# A nanobody against Melvirus glutaredoxin

Target, glutaredoxin from Melvirus: MIIYTSITCKPCKELKEQLKGYDVQPEYVTLPNPEVDHAALGIRTVPTMIHGNYFRSGYDNIIGYIQENYEEV

Starting nanobody: QVQLVESGGGLVQTGDSLRLSCAASGRIDDNYVMGWFRQAPGKERELVAAIGLRDGSTYYADFAKGRFTISRDNAKNMLYLRMSSLKPEDTAVYYCAAGGENYVVDDEDGYDYWGQGTQVTVSS

Structure prediction before any mutation:
């Protein structure tokens, strides 16, 4: 699972803190990143989750996905 | 509606310092990012620096790190860019912009409000 963020994105920081309460180990990637063509990935906004074939954009959509697929710790 | 007006541009010499100002004439929500972009002749417009209004977090382009400082005065509704050790390659029109914190910080499409720009010219 990869979660794309930006350094000036407060919802991204809030999401990272909230996910500490779940049994999930996302890789966080900060944008812009010279090794990541975020436009080619279809990423317009942050936070955005990519997990296999699943794509979730926004804090609420990502939390919803985590709550459906992972246990609280 | 928000209007952004840049000031403080001008002709300076290599090695000089200059402070740009951006006055906002309206309420900007604290879930916004404010930033400075620049466009040199024959080049695409590029992000220089940005500041998140909720937590004061900052981003700097590589060419700006160690030379430029972005800051904000919330009480006066002002954004600043202090530029030091100026070089001829810093010659550009500098734009103030404001946009949503939920966009990638260098994505121009995420910025709702733009100033008209202020010219900075650095002579050798």
């Amino acid at each position: 699972m990869i979660i794309y963020t930006s350094i000036t994105c407060k919802p991204c920081k809030e999401l990272k803190e909230q996910l500490k309460g779940y049994d999930v180990q996302p890789e966080y990637v900060t944008l812009p990143n010279p090794e990541v063509d975020h436009a080619a990935l279809g990423i317009r906004t942050v936070p955005t989750m990519i997990h296999g074939n699943y794509f979730r954009s926004g804090y609420d959509n990502i939390i919803g996905y985590i709550q459906e697929n992972y246990e609280e710790v | 509606q928000v209007q952004l007006v840049e000031s403080g541009g001008g002709l300076v010499q290599t090695g000089d310092s200059l402070r740009l100002s951006c006055a906002a004439s309206g309420r900007i929500d604290d879930n916004y990012v404010m930033g400075w972009f620049r466009q040199a002749p024959g080049k695409e417009r590029e992000l220089v620096a940005a500041i998140g209004l909720r937590d004061g977090s900052t981003y700097y382009a590589d060419f700006a790190k160690g030379r430029f400082t972005i800051s904000r005065d919330n009480a006066k509704n002002m954004l600043y860019l202090r530029m030091s050790s100026l070089k001829p390659e810093d010659t550009a029109v500098y734009y103030c912009a404001a946009g949503g914190e939920n966009y990638v910080v260098d994505d121009e499409d995420g910025y709702d409000y733009w100033g008209q720009g202020t010219q900075v010219t650095v002579s050798s």

The site on the target combines the loop residues S6, I7, T8, C9, L31, P32, R44, T45 and V46 with the helical residues K10, P11, K13 and H38. The nanobody meets it mainly through CDR2 and CDR3, with one contact from CDR1. Numbering runs sequentially along each chain and follows no antibody scheme.

All structures and outcomes here come from a structural model, so they are plausible predictions that no experiment has checked. Each trial makes one or more swaps in the parent, the best design up to that point, and is compared with it.

## CDR2 and the target's I7 to K13 stretch

Trial 1 combines S57->Y and Y59->W. In the parent, S57 hydrogen-bonds to the target's K13 and to the backbone of its I7, while Y59 rests against the target's I7 and P32. The pair ranks worse. The variant has no reliable placement on the target, so its contacts cannot be read. Two enlarged side chains may crowd the surface around I7, though neither can be blamed separately.

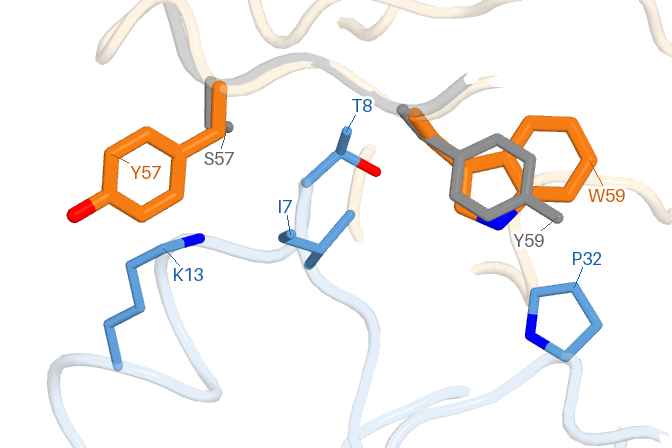
S57->Y and Y59->W near target I7, T8, K13 and P32, with old side chains in gray, new ones in orange and target residues in blue. Each close-up shows one of several predicted models, with close polar atoms joined by dashes; the text counts only contacts that most of the models share.

Trial 2 makes G52->V, at a glycine that only grazes the target's T8. The swap is predicted to be highly damaging, and the binding arrangement becomes uncertain. A valine, which branches right next to the backbone, probably needs more room than this spot offers.

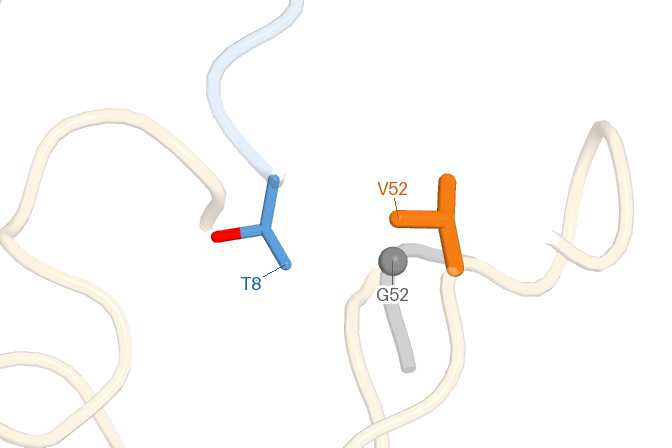
G52->V beside target T8.

Trial 3 pairs S57->R with Y103->N. The serine holds the hydrogen bonds to the target's I7 and K13, and the CDR3 tyrosine lies against the target's T45. This design ranks far worse and has no dependable pose. Arginine would bring a positive charge close to K13, and asparagine would give up the ring on T45. Either or both could be responsible.

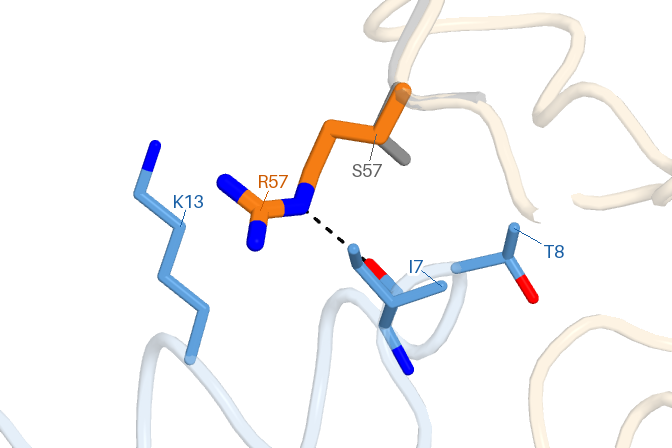
S57->R with target I7, T8 and K13.

Trial 4 tests D55->Q on an aspartate that forms a salt bridge with the target's K13. The result is computed to be unfavorable, with the nanobody's position left unresolved. Glutamine can still hydrogen-bond, but it is longer and neutral, which suggests that the short, charged partner for K13 matters.

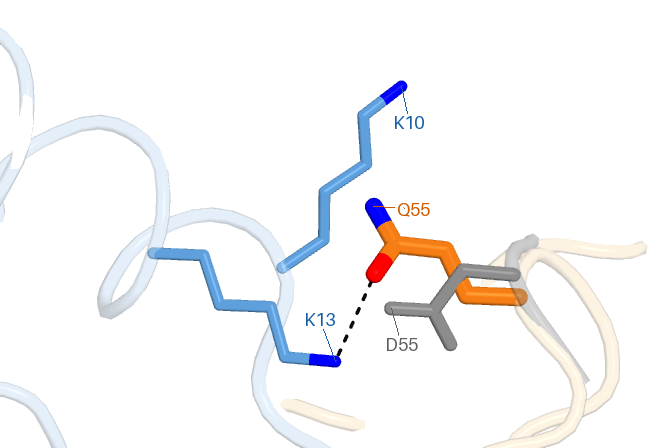
D55->Q with target K10 and K13.

In trial 5, G52->I accompanies Y59->L. The glycine lightly touches the target's T8, and the tyrosine covers its I7 and P32. The combination ranks far worse, and no trustworthy complex emerges. Isoleucine may crowd position 52 as valine seems to, while leucine lacks the flat face that an aromatic ring offers to a proline.

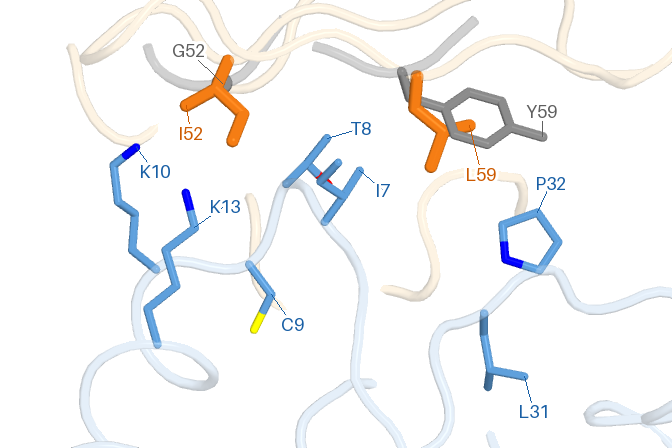
G52->I and Y59->L among target I7, T8, C9, K10, K13, L31 and P32.

Trial 6 adds a little bulk at two places with S57->T and V105->I. S57 is the hydrogen-bond partner of the target's I7 and K13, and V105 leans on its P32. Together the swaps are predicted to be damaging, and the pose is too uncertain to interpret. Threonine keeps the hydroxyl and isoleucine stays hydrophobic, so shape is a likelier cause than chemistry, at one position or both.

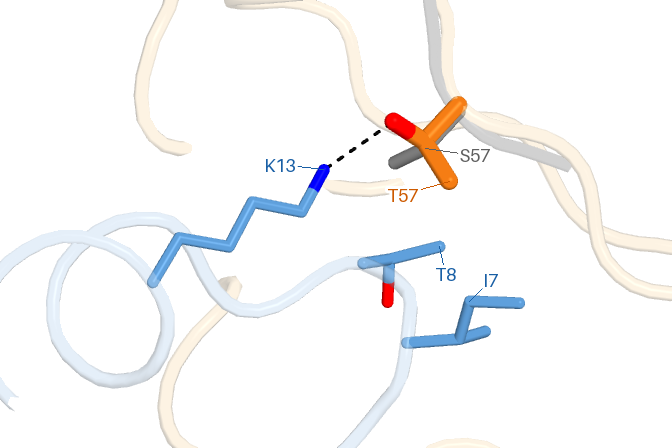
S57->T near target I7, T8 and K13.

Trial 7 makes R54->S, replacing an arginine that lies along the target's K10. It ranks better and becomes the new parent. S54 only brushes K10, and over in CDR3 the backbone of V105 gains a hydrogen bond to the target's S6. Removing a long, positive side chain from beside a lysine plausibly relieves repulsion or crowding and lets the nanobody settle differently.

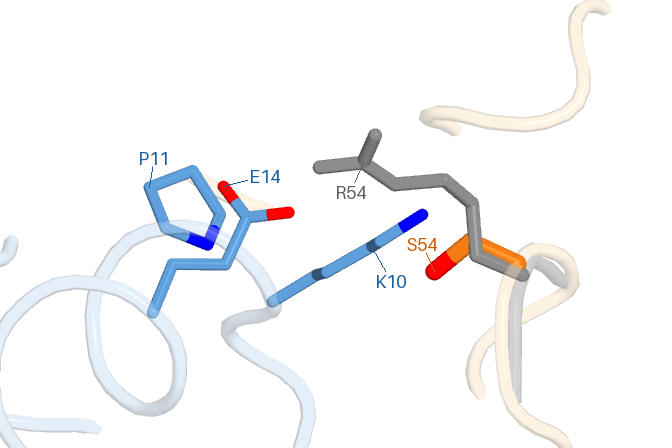
R54->S with target K10, P11 and E14.

Trial 8 follows with S54->E, at the serine now in light contact with the target's K10. The swap is computed to be strongly unfavorable. E54 finds no lasting partner, Y59 loses the target's I7, and V105 loses its bond to the target's S6. New contacts, V105 against the target's P32 and a salt bridge from D107 to the target's R44, do not compensate. An acid might be expected to suit K10, but it may be repelled by the binder's own D55 or the target's nearby E14.

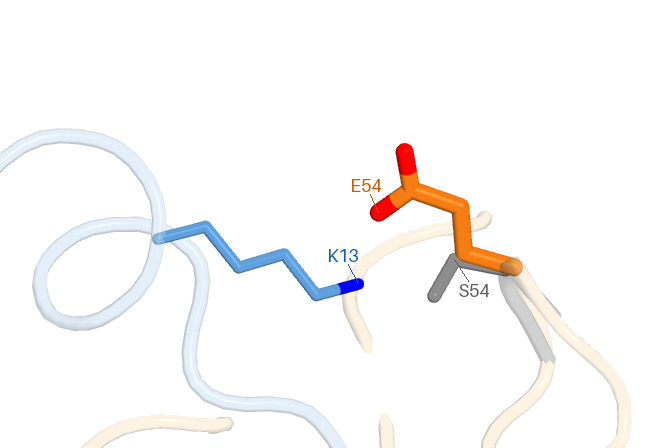
S54->E near target K13, with the old binder laid onto the new pose.

## The R44 to V46 loop and the surface around T8

Trial 9 makes Y103->T, at the tyrosine that lies on the target's T45. Against the parent, which carries S54, it ranks far worse. T103 only skims the target's S6 and V46. V104 comes off the target's P32, and V105 touches that proline while losing its bond to S6. The large ring probably both covers T45 and keeps the neighboring CDR3 residues in place.

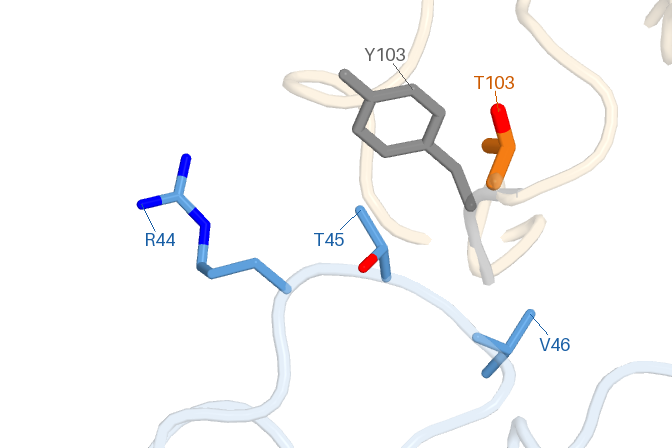
Y103->T at target R44, T45 and V46.

Trial 10 combines A50->P with Y103->F. The CDR2 alanine makes slight contact with the target's T8, and the tyrosine sits on its T45. The pair is predicted to be very damaging, with no credible placement of the nanobody. Proline restricts the backbone and removes its amide hydrogen, so it could distort the base of CDR2. This trial therefore cannot tell whether position 103 needs its hydroxyl.

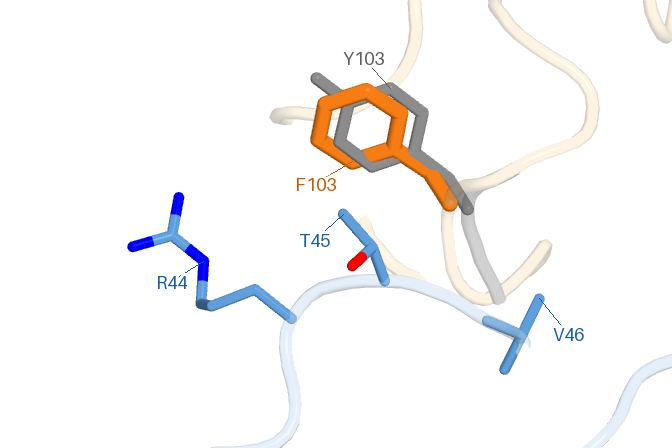
Y103->F beside target R44, T45 and V46.

Trial 11 turns to CDR1 with V33->D, where the valine fits against the target's T8. The variant ranks far worse and fails to settle into a clear pose. A likely reason is that a nonpolar contact gives way to a charge that is costly to shield from water.

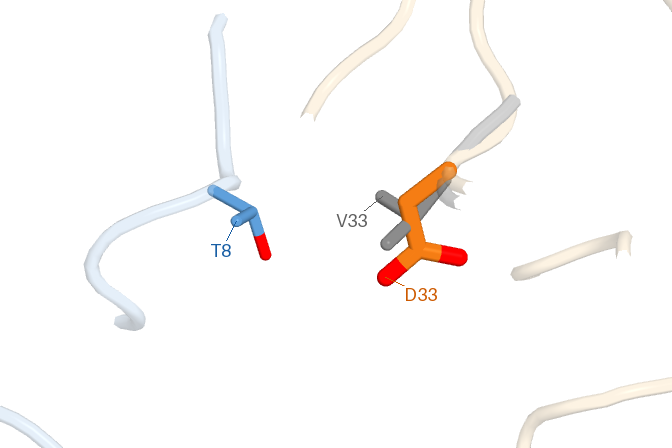
V33->D by target T8, with the variant laid onto the earlier design's pose.

Trial 12 tests N102->P on a residue whose backbone hydrogen-bonds to the backbone of the target's V46. It is computed to be unfavorable. P102 keeps that bond and also meets the target's T45. Elsewhere, S57 presses on the target's I7, Y103 reaches the target's R44, and V104 forms a backbone bond with that arginine. However, E101 leaves the target's P11 and V105 loses its bond to the target's S6. The stiffer loop may be shifting toward R44 at the expense of contacts that matter more.

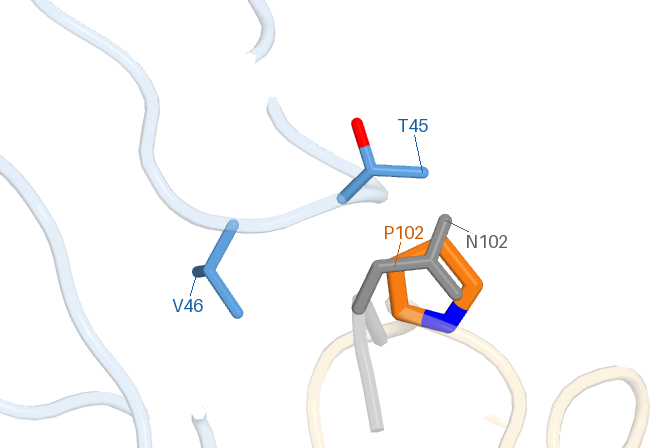
N102->P with target T45 and V46.

Trial 13 places a charge at the tyrosine covering the target's T45, with Y103->D. The design ranks far worse. D103 makes only faint contact with the target's R44, T45 and V46, and V105 trades its bond to the target's S6 for contact with P32. No salt bridge forms with R44, and as with threonine, a short side chain seems unable to stand in for the ring.

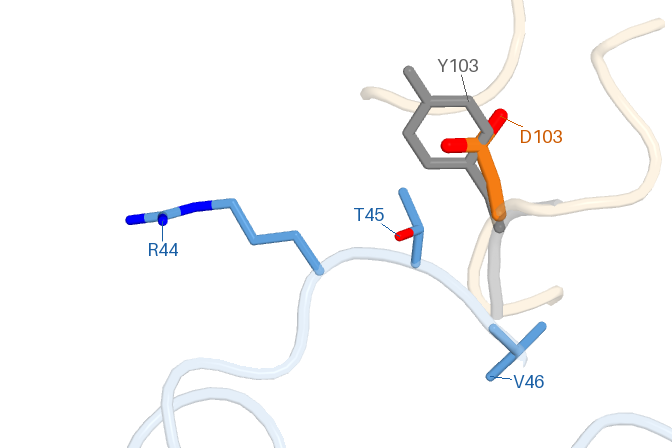
Y103->D facing target R44, T45 and V46.

## Around K10, R44 and the P32 patch

Trial 14 makes S54->D, again at the serine that grazes the target's K10. The prediction is that this is severely damaging. D54 holds no stable contact with the target, and S57 loses its hydrogen bond to the target's K13. V105 again touches the target's P32 and lets go of S6. Both acids fare badly here and serine outranks arginine, so a small, uncharged residue appears to fit best.

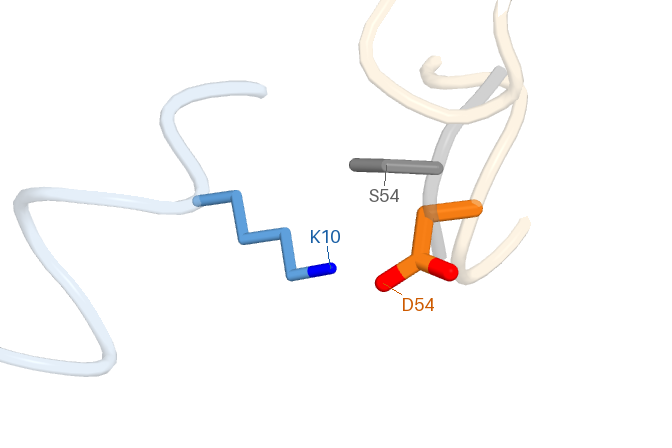
S54->D near target K10.

Trial 15 tries D107->Q, at a CDR3 aspartate in marginal contact with the target's R44. It ranks worse. Q107 lightly touches the target's I43 and R44. V104 gains a backbone bond with R44, D106 a hydrogen bond to the target's H38, and V105 a contact with the target's P32, while the V105 bond to S6 disappears. The lost attraction to R44 may contribute, but the contacts give no clear explanation.

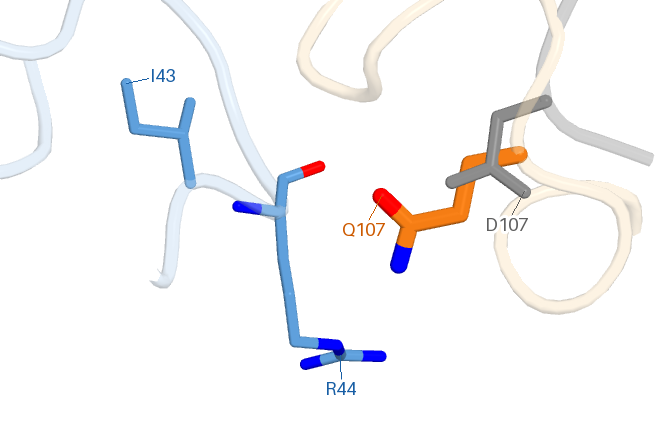
D107->Q beside target I43 and R44.

Trial 16 makes V104->L, at a valine nestled among the target's L31, P32 and H38. This small chemical change is computed to be highly unfavorable. L104 keeps L31 and H38 but loses P32, and V105 no longer bonds to the target's S6. The hollow seems to select for shape, and the longer leucine may push the loop out of position.

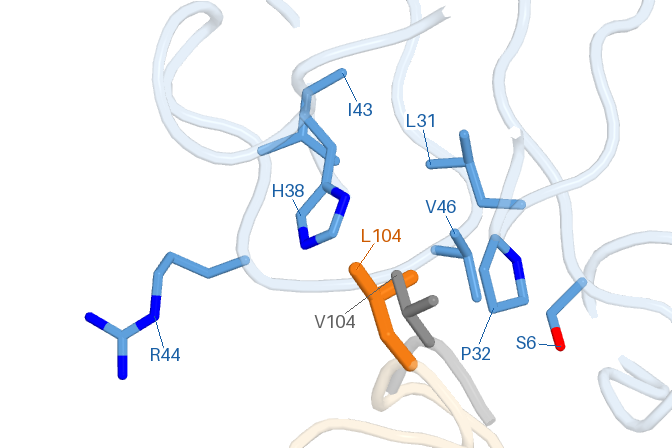
V104->L among target S6, L31, P32, H38, I43, R44 and V46.

Trial 17 joins T58->L with Y103->S. The CDR2 threonine just reaches the target's I7, and the tyrosine rests on its T45. The pair ranks worse. L58 stays at the fringe of I7, and S103 only brushes the target's S6 and V46. S57 loses its bond to the target's K13, and V104 slips off the target's P32. The result fits the other losses of the ring at 103, though the share due to L58 is unknown.

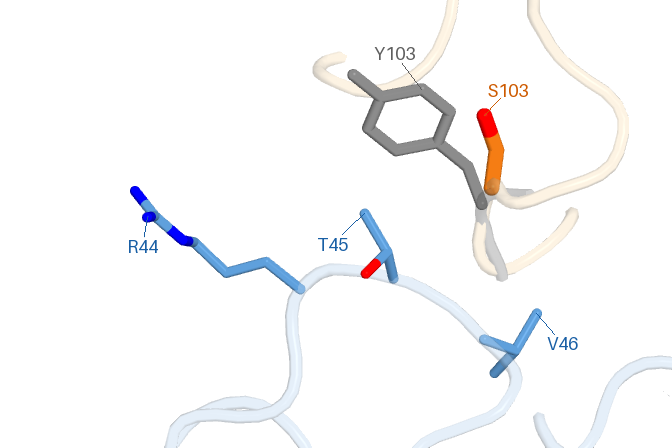
Y103->S at target R44, T45 and V46.

## The target's I7 to P11 segment

Trial 18 combines G52->A with E101->D. The glycine has only a glancing contact with the target's T8, and the CDR3 glutamate lies against the target's P11. The design ranks far better and becomes the parent. A52 now sits firmly on T8, while D101 lightly touches the target's T8, C9, K10 and P11. A single methyl may fill a gap too small for valine or isoleucine, and the shorter acid may fit more easily near K10. Neither swap is tested alone, so the gain belongs to the pair.

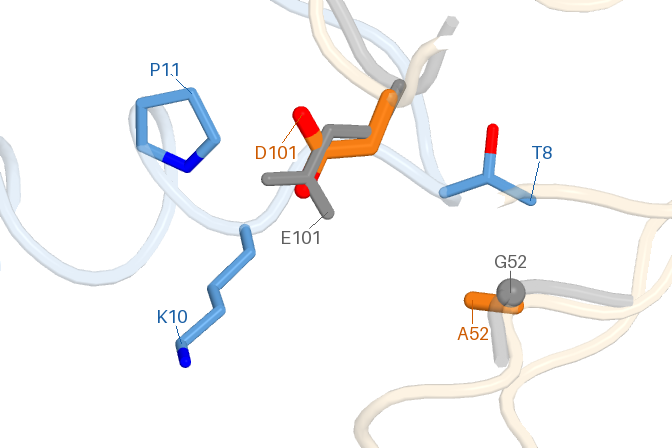
G52->A and E101->D with target T8, K10 and P11.

Trial 19 makes T58->R, at the threonine on the edge of the target's I7. The swap is predicted to be tolerated, ranking about level with the parent, and is not carried forward. R58 touches I7 just as lightly. The binder's N31 gains a hydrogen bond to the target's K10, and D101 sits closer against the target's P11, with no net benefit. This side chain probably points mostly toward solvent.

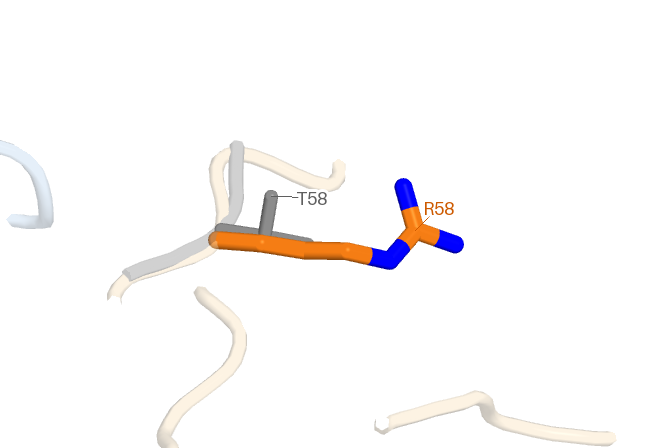
T58->R, with no target residue close enough to be drawn.

## What this target wants from a binder

The best design comes from trial 18 and carries G52->A, R54->S and E101->D. It ranks far better than the starting nanobody, and its interface is predicted with confidence.

Final nanobody: QVQLVESGGGLVQTGDSLRLSCAASGRIDDNYVMGWFRQAPGKERELVAAIALSDGSTYYADFAKGRFTISRDNAKNMLYLRMSSLKPEDTAVYYCAAGGDNYVVDDEDGYDYWGQGTQVTVSS

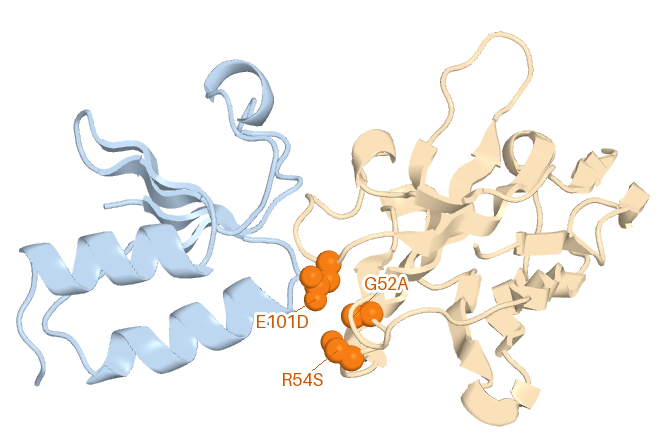
The whole final complex, with the target in pale blue, the binder in pale orange and the side chains that differ from the start as orange spheres.

Around the target's T8, the predictions favor compact nonpolar residues: V33, A52 and V105, whose backbone also bonds to the target's S6. The alanine is supported only in company with D101. At the target's K13 they favor the salt bridge from D55 and the hydrogen bond from S57, with a small, neutral S54 alongside. Y59 covers the target's I7 and P32, although neither it nor S57 is varied alone.

In CDR3, the predictions favor the large ring of Y103 on the target's T45 and the compact V104 among the target's L31, P32 and H38. N102 supplies a backbone bond to the target's V46, D106 adds contact with P32, and position 107 does better as aspartate than as glutamine.

The computed rankings argue against branched side chains at 52, acids at 33 or 54, a neutral amide at 55, proline at 102, small polar residues at 103 and leucine at 104. On this surface, they reward a close fit more than added bulk or a longer set of contacts.